Client: A histidine sits among greasy side chains on one helix of my target, a cyanobacterial IS116/IS110/IS902 transposase C-terminal domain protein. I have a 70-residue minibinder modelled against it.

The target: MQQQEQNRLATADPILVEAINAHIDFLKDQIEMTKKLIRQHFDQHPHLKSQRDLLTSIPGIAELTATVLLAEIRDISAFDTADQLAAFAGLTPREFSSGSSIHGKPRLSKMGNSRLRKALFMPAIVARRYNSPIASFCARLTAKGKSKMSVIGAVMHKLLRQVFGVLKSQRSFDPNFVQIPS

The starting binder: SPRKLFKKFQKSAKFFKKIVKKTDDEDVKLAFDHLEDYIKKVAKKKEITEDDLIQILIKFTGLLELLKSQ

The predicted pose of the binder on its target:
């Protein structure tokens, strides 16, 4: 059996390494089986397959995540702006802000689409590493002293804006945009 | 069966917890805490749905991606 050269945790405990590799293989098999089942349905609907491919072009968004996003968003034309999609997901900080006072007590915003929000949390953590615009955004927020959880919330919002962008434009994600002078 | 597969996910999470306790990677710790909290919520449900299992797989996918960068 090949040793896991890419997994630096493999240098810890050989027995634990062997057990964790077995669980990794099990998880990979379940993920692939689930993808195959979903693909059977998506291949019968070319527009959904195209939209899935647009979403998975965003670093941090895997195929299963894209499936959930499409199921919850349904039709991107229902949203004129990325802010509207963010409000639908309940990701606008202003909706959850404690500065939104009613009679001296905070009146929290209505819960947005929780399934959409739940699907974005893990991708947001991953995107901090692999999505270069988001990595740059995270570095700026961290330099300002923002907490890790505050940064994750902001990343979820930024990631959903990228989702809006690819679905609205029908173009794959491009991290290499040249900034245009004002 | 959804419940049988869920029990296998619970078992996998217990092994990953051992690895996560030993890592200094704060993103891995955060990702695992999120996964574990979700599994605990699903464990309290009377009926485990395919949606629950898909959400768990999304969370494991992210955790595995973070571990590859070690």
């Amino acid at each position: 059996m090949q040793q896991q050269e890419q997994n630096r945790l493999a240098t810890a405990d050989p027995i634990l390494v062997e057990a964790i590799n077995a669980h990794i293989d099990f998880l990979k098999d379940q993920i692939e089986m689930t993808k195959k089942l979903i693909r059977q349905h998506f291949d019968q609907h070319p527009h959904l397959k195209s939209q899935r491919d647009l979403l998975t072009s965003i670093p941090g968004i895997a195929e299963l995540t894209a499936t959930v996003l499409l199921a919850e968003i349904r039709d991107i034309s229902a949203f004129d702006t990325a802010d509207q999609l963010a409000a639908f997901a309940g990701l606008t900080p202003r909706e959850f802000s404690s500065g939104s006072s009613i009679h001296g007590k905070p009146r929290l915003s209505k819960m947005g689409n929780s399934r959409l929000r739940k699907a974005l949390f893990m991708p947001a953590i991953v995107a901090r590493r692999y999505n270069s615009p988001i990595a740059s955004f995270c570095a700026r927020l961290t330099a300002k002293g923002k907490s890790k959880m505050s940064v994750i919330g902001a990343v979820m919002h930024k990631l959903l804006r990228q989702v809006f962008g690819v679905l609205k434009s029908q173009r794959s994600f491009d991290p290499n945009f040249v900034q245009i002078p004002s | 069966s959804p419940r049988k597969l869920f029990k296998k996910f619970q078992k996998s999470a217990k092994f990953f917890k051992k690895i996560v306790k030993k890592t200094d990677d704060e993103d891995v710790k955060l990702a695992f805490d999120h996964l574990e909290d979700y599994i605990k919520k699903v464990a309290k449900k009377k009926e485990i749905t395919e949606d629950d299992l898909i959400q768990i797989l999304i969370k494991f996918t992210g955790l595995l991606e973070l571990l590859k960068s070690q």

Consultant: That histidine is H23, which faces binder helix 1. The structures are computed, and each effect comes from comparing predicted interfaces, not from measurement.

Client: Is F16S a neutral mutation for predicted binding?

Consultant: No, it's detrimental. In helix 1, F16 lies against the target's I20, I24 and L27. Serine trades those contacts for a hydrogen bond to H23, apparently poor payment for uncovering a hydrophobic patch. The starting binder remains the working design.

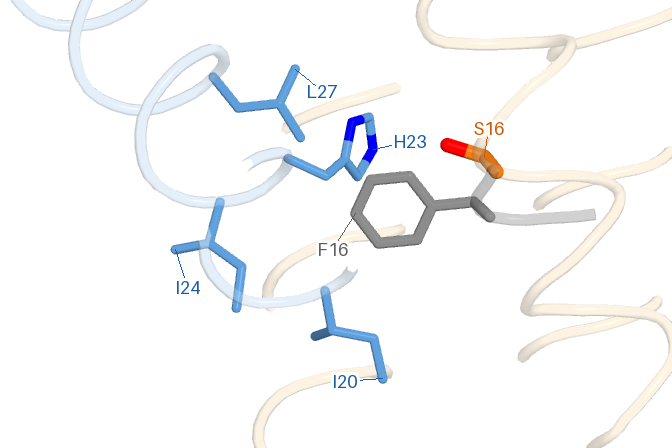
F16S beside target I20, H23, I24 and L27, with the old side chain gray, the new one orange and the target's residues blue. Each close-up shows one of several predicted models, with close polar atoms joined by dashes; some don't hold up in repeat predictions, and the text doesn't count them.

Client: Up, down or flat: predicted binding after L57F?

Consultant: Sharply down. From helix 3, leucine reaches the target's Q30, I31, T34 and L64, while phenylalanine keeps only I31 and L64. Helix 1 also loses contacts with target F26, so the rigid ring may disturb how the binder sits. L57 stays.

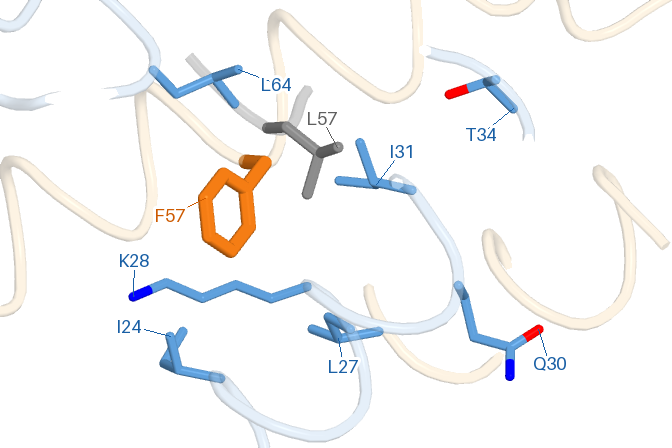
L57F with target Q30, I31, T34 and L64.

Client: Assume E65L and S69Y go in together. Is binding predicted to drop?

Consultant: No, it should stay level. Near the binder's C-terminus, leucine only grazes target V126 and Y130, losing glutamate's backbone hydrogen bond to Y130. Tyrosine gives up serine's bond to target R129 and settles against I20 and I24. Gains and losses may cancel, and neither mutation is kept.

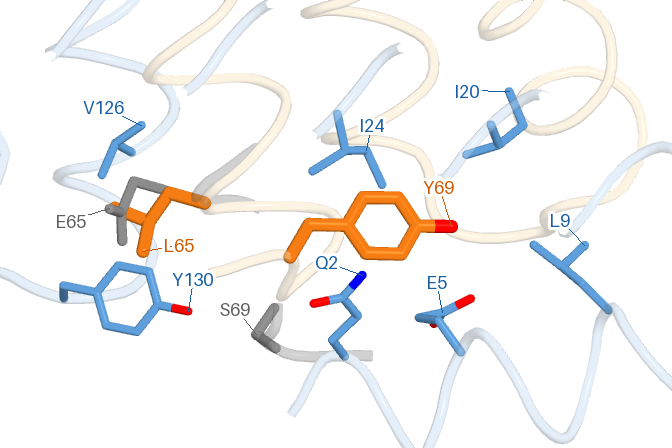
E65L and S69Y near target I20, I24, V126 and Y130, with the old binder overlaid on the new pose.

Client: What's the predicted effect of I54V with L66Y?

Consultant: Negative. In helix 3, valine, like isoleucine, only skims the target around T34 and V68. Tyrosine adds contact with target Y130 and a hydrogen bond to I125's backbone, but the backbone bond to R129 goes, as do bonds from binder E65 and S69. Neither mutation can be blamed alone, and both are dropped.

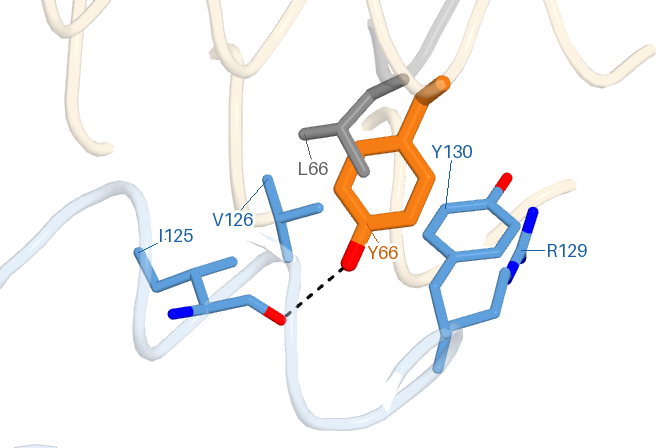
L66Y with target I125, V126, R129 and Y130.

Client: Is Q55S expected to be neutral?

Consultant: Yes. This helix 3 glutamine merely brushes target V68, R115, K118 and A119, so probably little is lost when serine makes no lasting contact. The working design is unchanged.

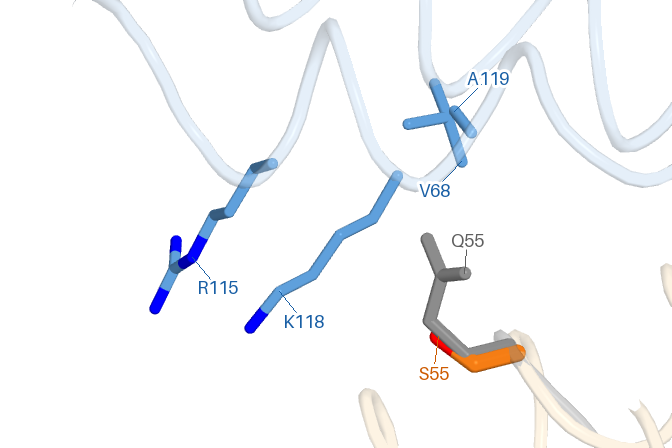
Q55S with target V68, R115, K118 and A119.

Client: Which way does predicted binding go with A31F and Q55W?

Consultant: Down. In helix 2, phenylalanine meets the same target residues as alanine, M122 and I125. Tryptophan presses against the four that glutamine brushed, but binder L30, L57 and I58 each lose a contact. Added bulk at either position may prop the surfaces apart, so the pair is set aside.

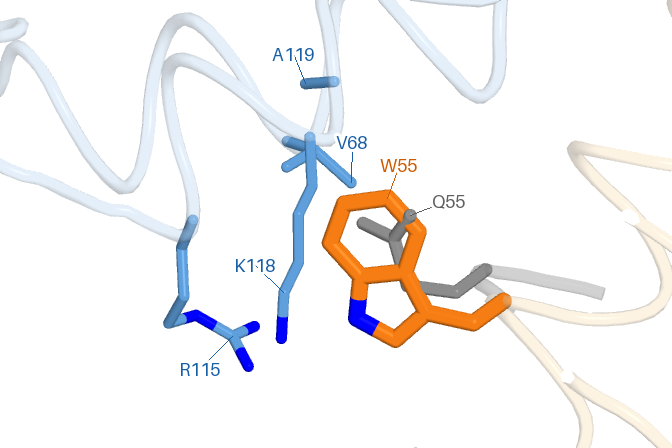
Q55W with target V68, R115, K118 and A119.

Client: Suppose we introduce L30V. Does predicted binding fall?

Consultant: No, it holds level. This helix 2 leucine touches target I125, K148 and I152, whereas the shorter valine reaches only K148. The lost contacts seem to matter little, but with no gain, L30 stays.

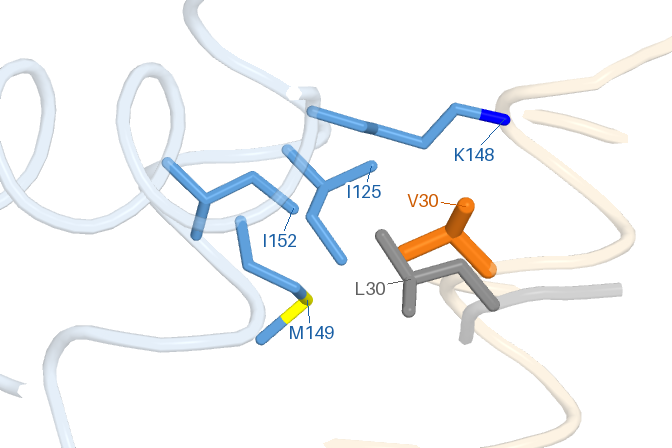
L30V with target I125, K148 and I152.

Client: What's the predicted effect of I54F?

Consultant: Positive. Isoleucine hardly reaches target T34 and V68, while phenylalanine nestles against both, plus I38, L64 and T67. The ring appears to fill a largely nonpolar hollow, outweighing a lost contact between binder I58 and target T65. This candidate becomes the working design.

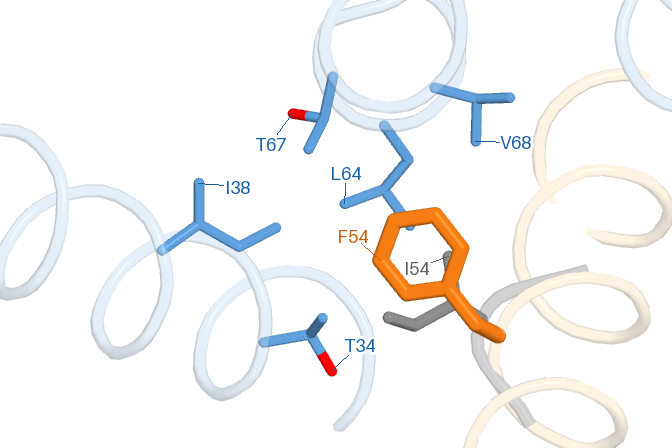
I54F with target T34, I38, L64, T67 and V68.

Client: Is L66F neutral in the predictions?

Consultant: Yes. At the end of helix 3, both residues lie on target I125, V126 and R129. The ring adds Y130 but loses the backbone hydrogen bond to R129, perhaps an even exchange. Leucine is retained.

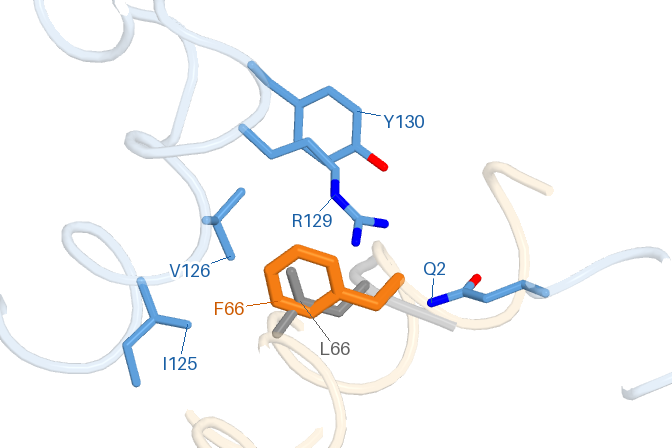
L66F with target I125, V126, R129 and Y130.

Client: Up, down or flat for F16K with T61M?

Consultant: Far down, by prediction. Lysine scarcely touches target I24, abandoning phenylalanine's hydrophobic patch, although methionine in helix 3 gains firmer contact with target I31 and L64. Given the F16S result, losing the ring is the likelier cause, but this pair doesn't isolate it. Neither is kept.

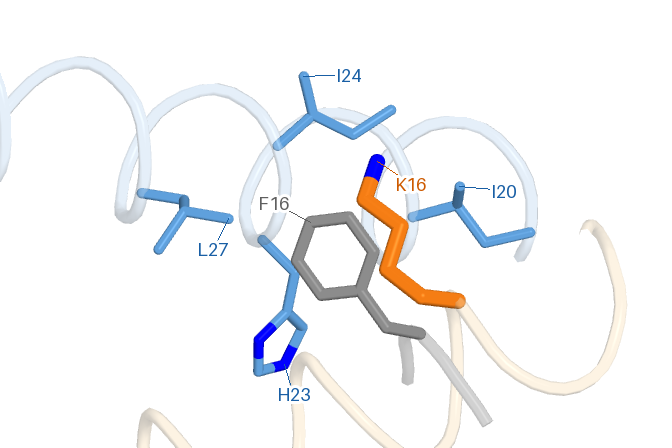
F16K with target I20, H23, I24 and L27.

Client: Assume F54W and L57K. Is binding predicted to drop?

Consultant: No, it stays about level. Tryptophan keeps phenylalanine's contacts and adds a hydrogen bond to the backbone of target L64. Lysine loses target Q30 but still touches L64 and hydrogen-bonds to T34. Its flexible chain may fit where a ring at 57 struggles, or tryptophan may mask a cost. The working design stands.

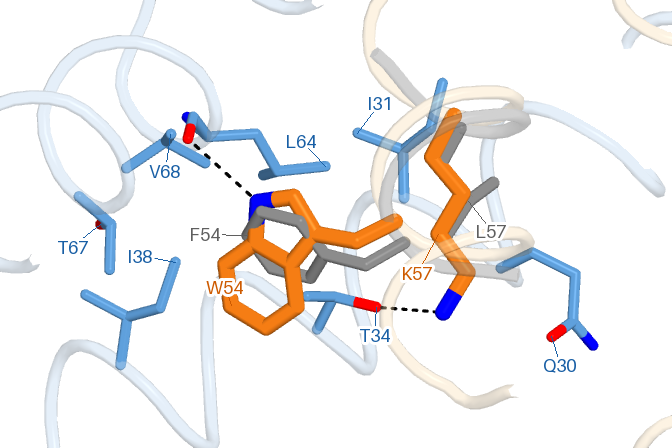
F54W and L57K with target Q30, T34, I38, L64, T67 and V68.

Client: A verdict on the predicted effect of K22T?

Consultant: Neutral. This helix 1 lysine has no stable partner, and threonine forms a hydrogen bond to target R8. A bond at the rim, competing with water, may be worth little. K22 stays.

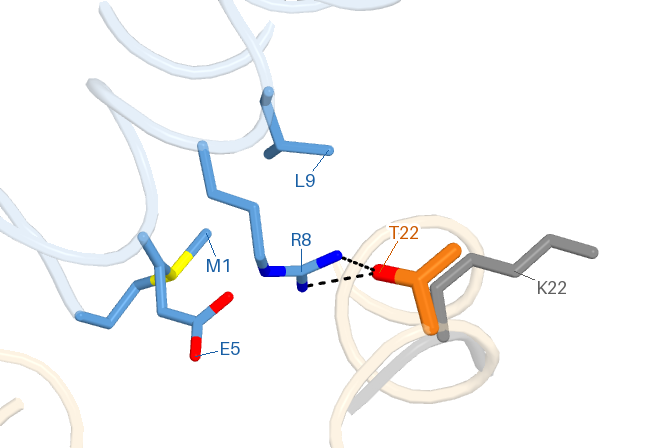
K22T with target E5, R8 and L9.

Client: Do K59F and L63V make a neutral pair?

Consultant: Yes, as modelled. Both sit in helix 3 facing target M122. Phenylalanine rests on it as lysine does, and valine grazes it as leucine does. With contacts essentially unchanged and no gain, neither is adopted.

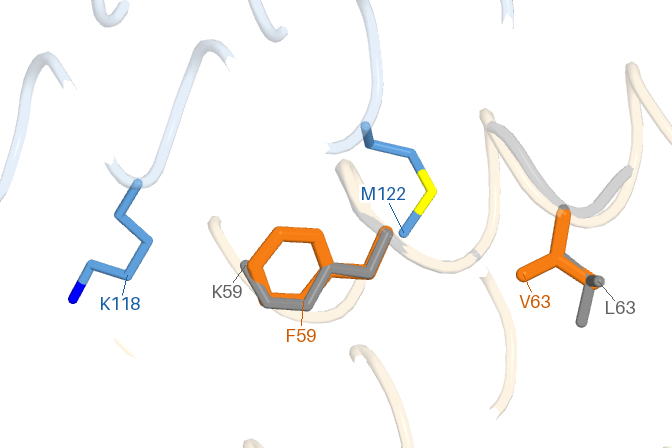
K59F and L63V with target K118 and M122.

Client: And K8L with F15H: up, down or flat?

Consultant: Predicted down. In helix 1, leucine preserves lysine's contact with target F26. Histidine hydrogen-bonds to target H23 but loses phenylalanine's hold on L16 and A19. That lost nonpolar cover is a plausible cause, though K8L could contribute. Both are discarded.

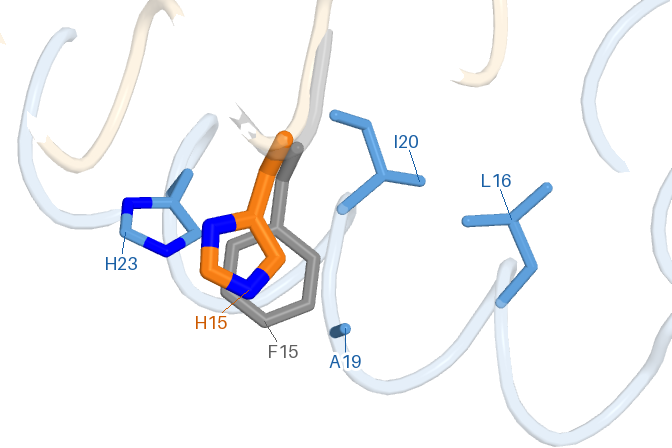
F15H with target L16, A19, I20 and H23.

Client: If F15Y and F60V are introduced, should binding drop?

Consultant: No, it's predicted to rise. Tyrosine keeps target L16, A19 and H23 and adds I20. In helix 3, valine keeps target L27 and adds I31, despite being smaller. Binder F9, S12 and K18 also gain contacts, though L5 loses one, suggesting a snugger fit overall. The credit can't be divided, and both mutations join the working design.

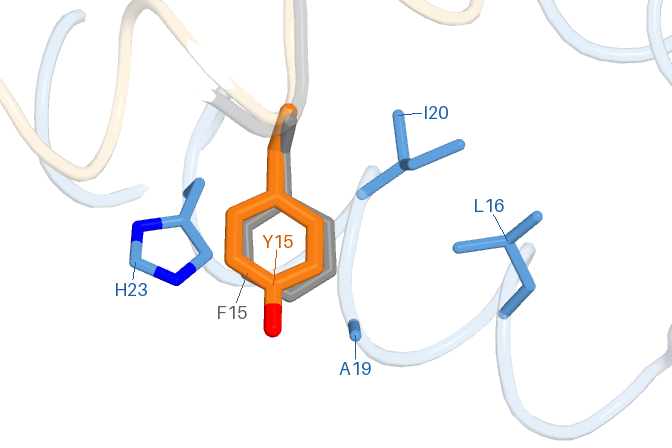
F15Y with target L16, A19, I20 and H23.

Client: What's the predicted effect of Y15E with L63Y?

Consultant: Strongly negative. Glutamate loses all of tyrosine's contacts, while the new tyrosine at 63 reaches target H23 and L27, hydrogen-bonding to H23. The binder shifts, and its S12 loses the bond to that histidine. A charge facing a nonpolar patch, a ring intruding beside it, or both could be responsible. Neither is carried forward.

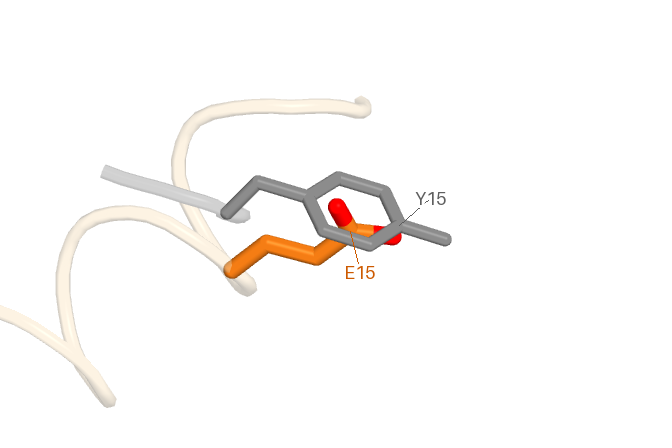
Y15E, with the old binder overlaid on the new pose and no target residue close enough to draw.

Client: Which design comes out best?

Consultant: The one carrying F15Y, I54F and F60V, with a confidently modelled interface and better predicted binding than the start.

Its sequence: SPRKLFKKFQKSAKYFKKIVKKTDDEDVKLAFDHLEDYIKKVAKKKEITEDDLFQILIKVTGLLELLKSQ

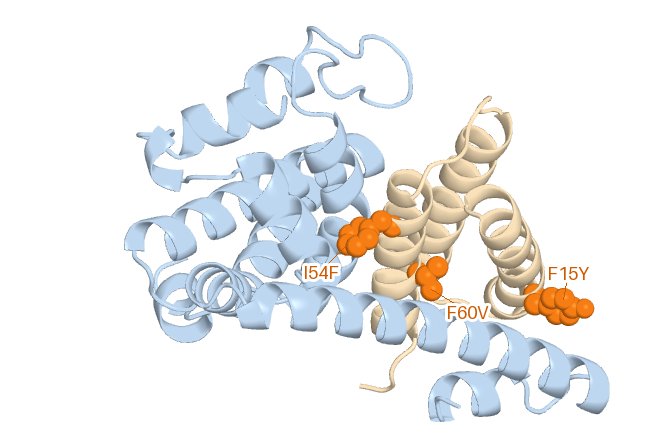
The final complex, with the target pale blue, the binder pale orange and the mutated side chains as orange spheres.

Client: So what does this target want?

Consultant: The predictions favor a large aromatic at binder position 54, filling the hollow by target T34, I38, L64, T67 and V68. They favor phenylalanine at 16 and, as a pair, tyrosine at 15 and valine at 60, covering the greasy surface around target H23. Leucine suits 57.

The final model also retains salt bridges from binder D25 and D27 to target R129, D27 to R128, and D51 to R115, though no candidate tests them.

Avoid phenylalanine at 57, added bulk at 31 and 55 together, and small polar or charged replacements for the rings at 15 and 16. In these predictions, a new hydrogen bond to target H23 never accompanies an improvement, while filling nonpolar space without crowding looks most rewarding.